# Tuning a nanobody against a flavin reductase-like protein

An arginine on a loop of the target, a bacterial flavin reductase-like domain-containing protein, meets a cluster of acidic nanobody side chains. Nearby, the nanobody's CDR3 loop lies along the target's strands. All structures here are computer models, and their effects on binding are predicted, not measured.

Target sequence: MHYQAGSDPRTLRDALGCFATGVTVVTTLDKAGRPVGLTANSFSSVSLDPPLILFCLARSSTNVDRFRQAEHFAINVLHIGQQPTSGVFARSQADRFQDVAWETWDTGAPILSGALASFECGTEQIVEAGDHLVIIGRVRRARFEPRRDPLLYFRGKYRRLHFS

Starting nanobody: QVQLQESGGGLVQAGGSLRLSCAASGSDYDFLSMDWDRQAPGKQRELVATIFNDGSTKYADSVKGRFTISRDNAKNTVYLQMNSLKPEDTAVYYCNAPYLEPHFDSTEYWGQGTQVTVSS

Numbering is sequential along each chain, not by an antibody scheme. Mutations are always in the nanobody, and each variant is built on and compared with the baseline, the best design so far.

## 1. S33A

Does Ser33 in CDR1, which only grazes target Gly87, need its hydroxyl?

The variant is predicted to bind worse. Ala33 makes no lasting contact with the target, though so faint an original contact hardly explains the loss.

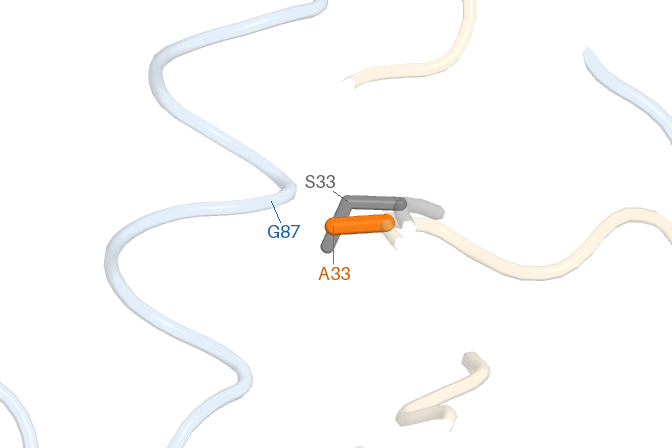
S33A beside target Gly87, with the old side chain gray, the new one orange and target residues blue. Throughout, dashed lines are the polar contacts of just the one model drawn; a bond that most other predictions lack is treated as absent in the text.

## 2. D28Y/S56I

Asp28 in CDR1 forms a salt bridge with target Arg10, and Ser56 in CDR2 brushes target Pro84. What do greasier side chains do here?

Predicted binding is about the same. Tyr28 lies against the target's Arg10 and Arg13, while Ile56 finds no stable partner. The new packing may offset the lost salt bridge and the nanobody's reduced contact with target Gly156 and Lys157.

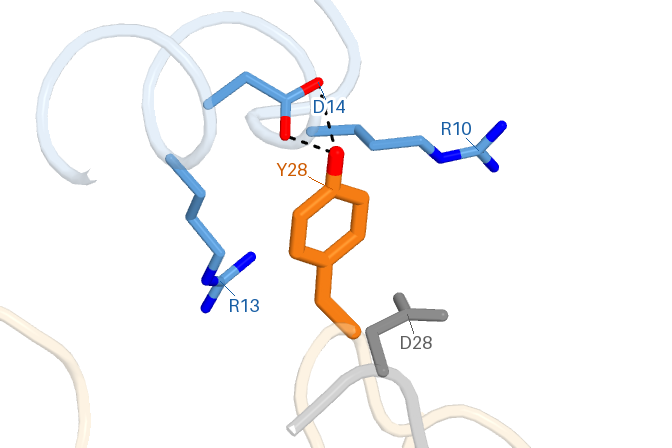
D28Y with target Arg10, Arg13 and Asp14.

## 3. L32W

Leu32 in CDR1 rests against the target's Ala90 and Tyr158. What happens with tryptophan in its place?

This variant is predicted to bind worse, and the model cannot place it with confidence. The indole ring may be too large for the space, but no reliable contacts confirm this.

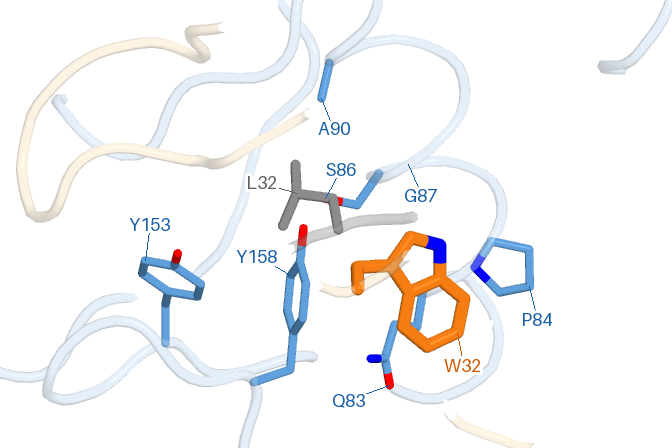
L32W among target residues including Ser86, Ala90 and Tyr158.

## 4. Y29D/D105Q

Tyr29 in CDR1 touches target Gly156. Asp105 in CDR3 sits against the target's Leu38 and Ala40, hydrogen-bonding to His132 and the Ala58 backbone. How does moving an acid from one loop to the other fare?

The pair is predicted to bind better and becomes the baseline. Asp29 still touches Gly156. Gln105 gives up the His132 bond but keeps the backbone bond and adds packing with Ala58. A neutral amide may suit this largely nonpolar patch better than a charge, though either mutation could be responsible.

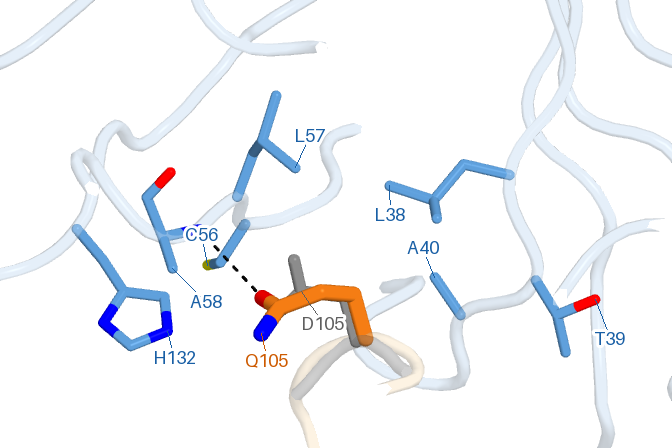
D105Q with target Leu38, Ala40, Ala58 and His132.

## 5. L32F/N96Q

Leu32 now contacts the target's Thr39, Ala90 and Tyr158, while Asn96 in CDR3 just reaches target Arg91. What comes of enlarging both?

The variant is predicted to bind far worse. Phe32 adds contacts with target Ser86 and Gly87, but Gln96 has no consistent partner, and the nanobody's Asp37 loses its salt bridge to Arg91. The ring may wedge the surfaces apart, although its effect is not isolated.

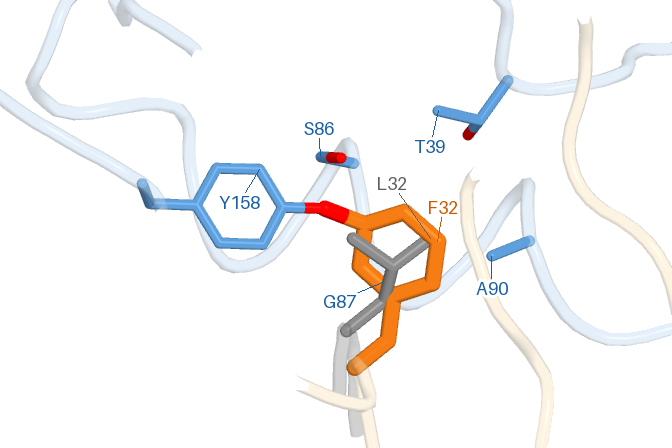
L32F with target Thr39, Ser86, Gly87, Ala90 and Tyr158.

## 6. Q105A/E108L

Gln105 bonds to the backbone of target Ala58, and Glu108 in CDR3 touches target Arg91 and hydrogen-bonds to Ser92. Can nonpolar residues stand in?

Predicted binding is far worse. Ala105 retains only the target's Leu38 and Ala40, and Leu108 merely touches Ser92. Neither side chain can hydrogen-bond, a plausible reason for the loss.

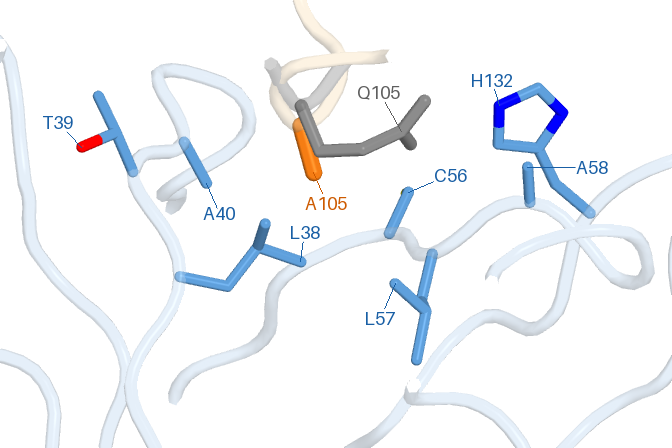
Q105A with target Leu38, Ala40 and Ala58.

## 7. D30E/T107V

Asp30 in CDR1 bonds to the backbone of the target's Gly156 and Tyr158 and forms a salt bridge with Lys157. Thr107 in CDR3 has no regular target partner. What do two conservative swaps do?

Together they are predicted to bind better, and both join the baseline. Glu30 keeps the backbone bonds but loses the salt bridge, Val107 stays clear of the target, and the nanobody's Leu32 gains target Ser86. These contacts do not readily explain the gain.

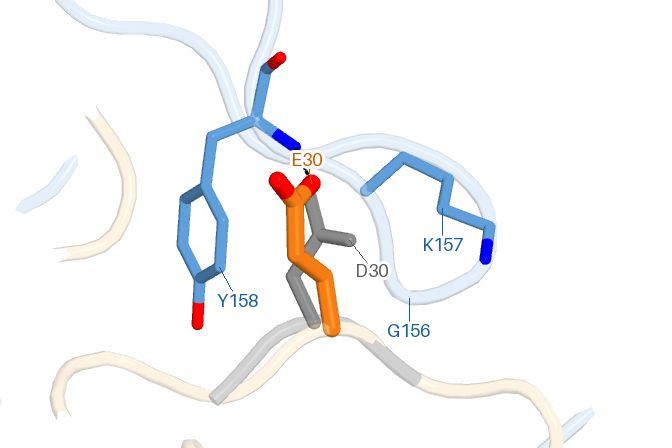
D30E with target Gly156, Lys157 and Tyr158.

## 8. D35E/S106R

Asp35 in CDR1 forms a salt bridge with target Arg91. Ser106 in CDR3 bonds to the backbone of target Thr39 and touches Ala90. How do longer side chains fare?

The variant is predicted to bind far worse, with no trustworthy model of the complex. Arginine may crowd the strand and bring positive charge near Arg91, or glutamate may overshoot the salt bridge.

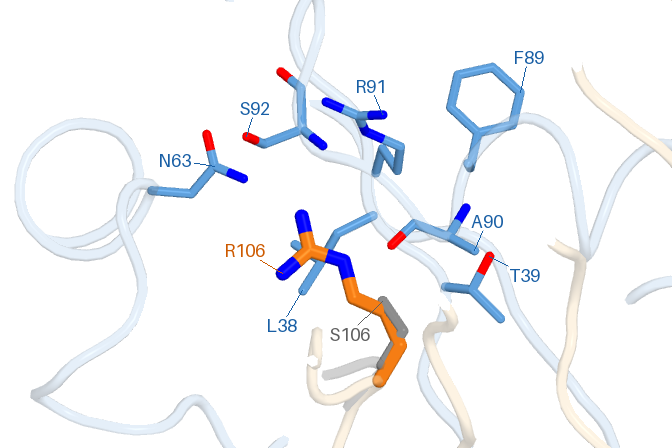
S106R with target Thr39, Ala90 and Arg91.

## 9. H103L/F104L

In CDR3, His103 hydrogen-bonds to the backbone of the target's Leu16 and Phe19, while Phe104 lies against the target's Cys56 and His132. Can leucine replace both rings?

The double mutant is predicted to bind far worse. Both residues keep their main-chain bonds to target Asn41, but Leu103 cannot make histidine's side-chain bonds, and Leu104 loses Cys56. Leaving the target's backbone groups without a polar partner is a likely cost.

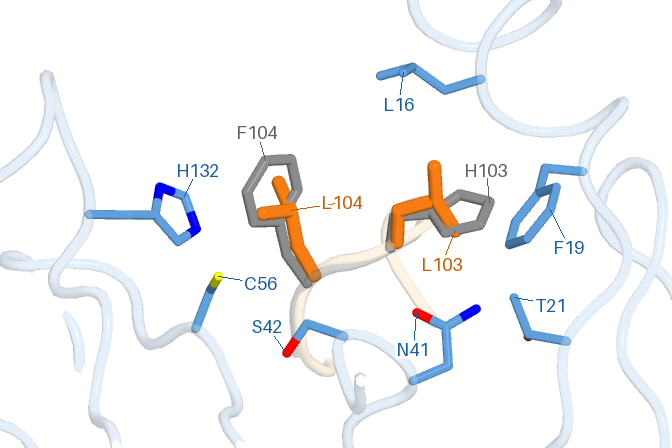
H103L/F104L with target Leu16, Phe19, Asn41, Cys56 and His132.

## 10. S33F/D35W

Ser33 skims target Gly87, and Asp35 pairs with target Arg91. What happens when both become aromatic?

Binding is predicted to be far worse, and the nanobody's placement is uncertain. Tryptophan cannot form the salt bridge, and two large rings may overfill the space.

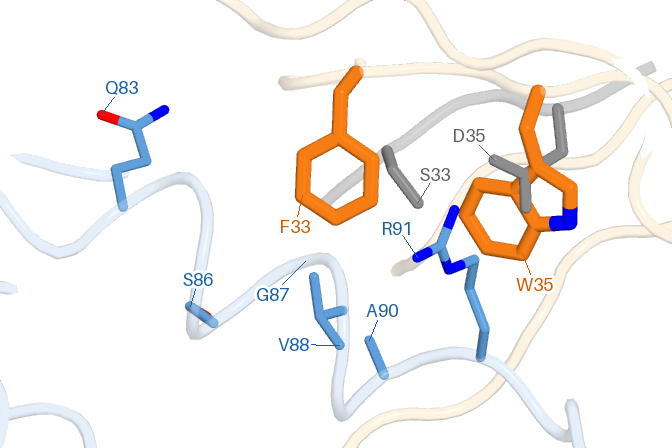
S33F/D35W with target Gly87, Ala90 and Arg91.

## 11. S33M/P98F

Ser33 lightly contacts target Gly87, and Pro98 in CDR3 leans on target Ala90. What does added nonpolar bulk do here?

The variant is predicted to bind about as well as the baseline. Both new side chains reach target Arg91, but the nanobody's Leu32 loses target Thr39 and Ala90, and Asp35 packs less against Arg91. Gains and losses may cancel.

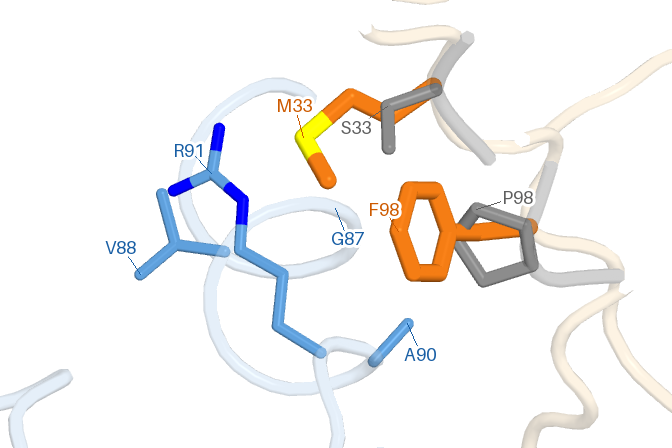
S33M/P98F with target Gly87, Ala90 and Arg91.

## 12. P98G

What if Pro98, resting on target Ala90, loses its ring altogether?

The glycine variant is predicted to bind better and becomes the baseline. Gly98 scarcely meets Ala90, but the nanobody's Ser33 now hydrogen-bonds to the backbone of target Gly87, and Ser106 settles against target Thr39. Extra room or backbone freedom probably lets nearby residues fit more closely.

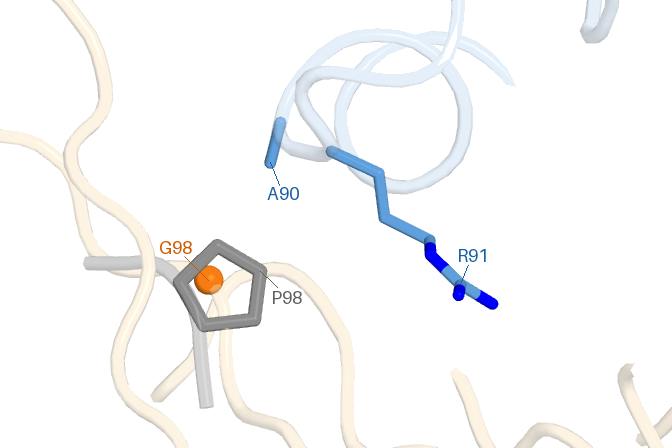
P98G with target Ala90 and Arg91.

## 13. Q105S/V107T

Gln105 spans the target's Leu38, Ala40, Leu57 and Ala58, while Val107 makes no sustained contact. What do small hydroxyl-bearing residues do instead?

Predicted binding hardly changes. Ser105 keeps only Ala40, and Thr107 remains uninvolved. The nanobody's His103 trades target Leu16 for Ala58 and His132, a rearrangement that may compensate for the shorter side chain.

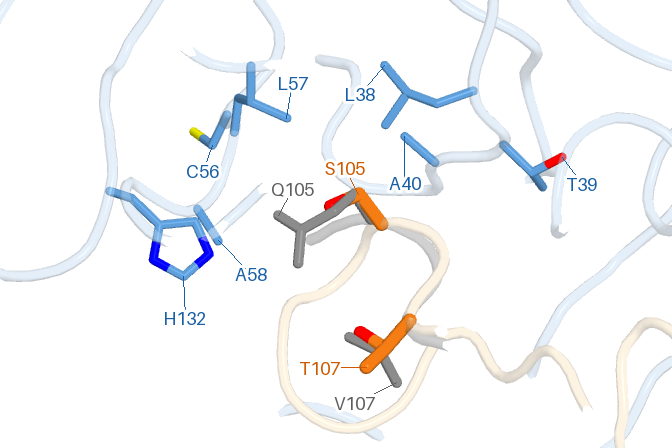
Q105S/V107T with target Leu38, Ala40, Leu57 and Ala58.

## 14. N96Q/F104Q

Asn96 sits at the edge of target Arg91. Phe104 contacts the target's Cys56 and His132 and makes main-chain bonds to Asn41 and Ser42. How does glutamine serve at both positions?

The variant is predicted to bind about equally well. Gln96 hydrogen-bonds to Arg91, and Gln104 loses Cys56 and Ser42 but bonds to His132. A ring thus seems optional at 104, which casts suspicion on H103L in variant 9. Likewise, L32F looks the likelier culprit in variant 5.

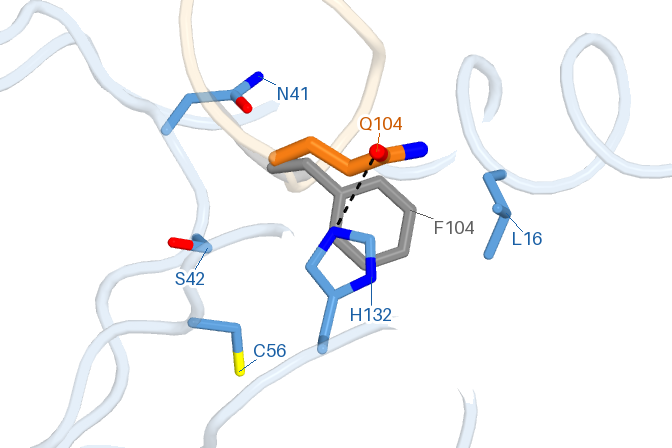
F104Q with target Asn41, Ser42, Cys56 and His132.

## 15. N53D/S56N

In CDR2, Asn53 lies against target Tyr158, and Ser56 glances off target Pro84. What follows from an acid at 53 and an amide at 56?

The pair is predicted to bind far worse. Asp53 gains a hydrogen bond to target Gln83, and Asn56 stays peripheral, but the nanobody's Asp28 and Glu30 lose bonds to the target's Lys157 and Tyr158, respectively. The added charge may repel the already acidic CDR1.

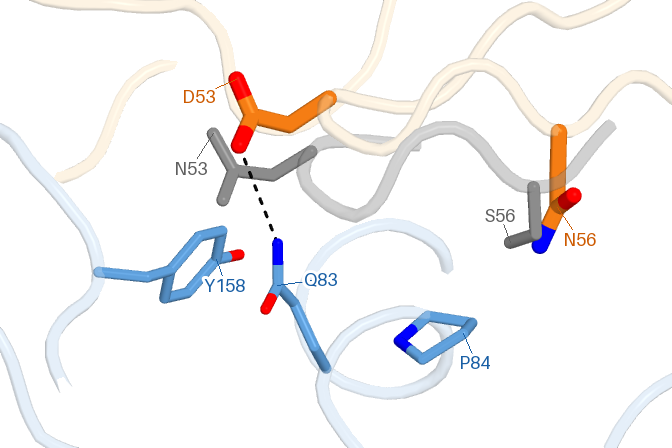
N53D/S56N with target Gln83, Pro84 and Tyr158.

## 16. E101D

Glu101 in CDR3 forms a salt bridge with target Arg13. Does the acid's length matter?

No real change in binding is predicted. Asp101 keeps the salt bridge, probably because the long, flexible arginine can meet either acid.

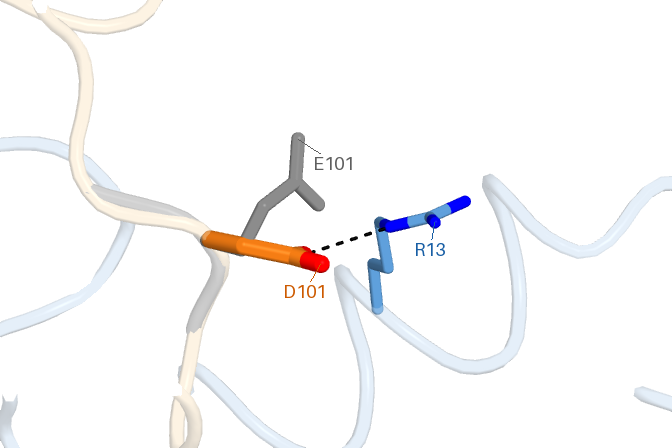
E101D with target Arg13.

## 17. S33A

Ser33 now touches target Gly87 and hydrogen-bonds to its backbone. How does alanine fare in this setting?

This time predicted binding is about the same. Ala33 loses the bond but contacts both Gly87 and target Arg91, while the nanobody's Asp37 swaps its Arg91 salt bridge for a bond to target Gln93. The new contacts may compensate, and the contrast with variant 1 shows that a mutation's effect can depend on its background.

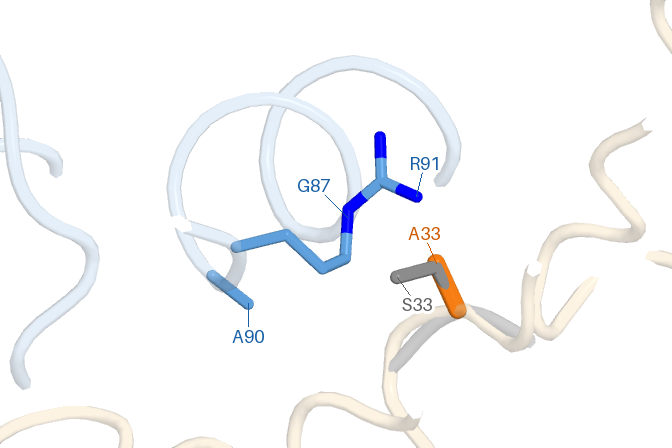
S33A with target Gly87, Ala90 and Arg91.

## 18. L32P/E108L

Leu32 nestles among the target's Thr39, Ser86, Ala90 and Tyr158. Glu108 forms a salt bridge with target Arg91 and hydrogen-bonds to Ser92. What do proline and leucine do in their places?

The variant is predicted to bind far worse. Pro32 loses Thr39 and Ser86, Leu108 offers only nonpolar contact, and the nanobody's Asp37 also loses its bridge to Arg91. E108L appears in variant 6 too, suggesting that the acid matters, though it is never tested alone.

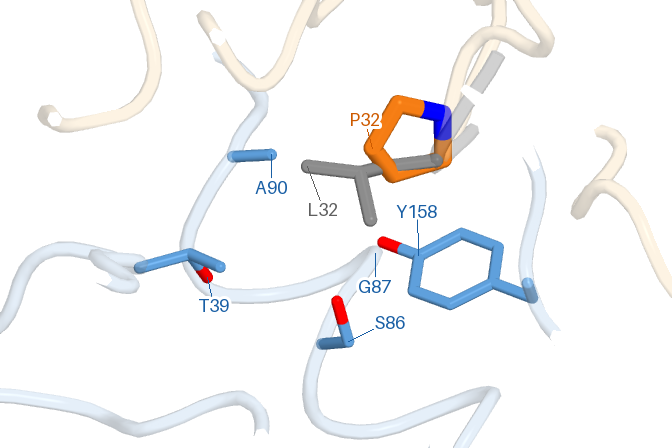
L32P with target Thr39, Ser86, Ala90 and Tyr158.

## The final design

The best design is variant 12, carrying Y29D/D30E/P98G/D105Q/T107V. It is predicted to bind far better than the starting nanobody, and its interface is modelled with confidence.

Final nanobody: QVQLQESGGGLVQAGGSLRLSCAASGSDDEFLSMDWDRQAPGKQRELVATIFNDGSTKYADSVKGRFTISRDNAKNTVYLQMNSLKPEDTAVYYCNAGYLEPHFQSVEYWGQGTQVTVSS

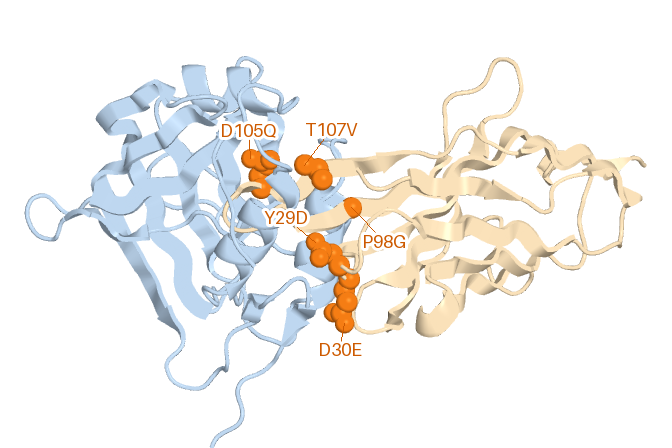
The final complex, with the target pale blue, the nanobody pale orange and side chains that differ from the start as orange spheres.

## What this target wants from a binder

The predictions favor acids around target Arg91, supplied by the nanobody's Asp35, Asp37 and Glu108. Either acid at position 101 serves target Arg13.

In CDR3, they favor glycine at 98, a hydrogen-bonding histidine at 103, a small serine at 106, and main-chain pairing with the target's Thr39, Asn41 and Ser42. Position 104 can take phenylalanine or glutamine, and the neutral, polar glutamine or serine fits at 105.

In CDR1, they favor a medium-sized leucine at 32, between the target's Ala90 and Tyr158, and an acid at 30 bonded to the target backbone around Lys157.

Tryptophan at 32 is best avoided. Judging from paired mutations, so are phenylalanine or proline at 32, bulk at 35 or 106, leucine at 103 or 108, and an acid at 53. Overall, the predictions reward preserved polar contacts and room for the loops to settle more than added bulk.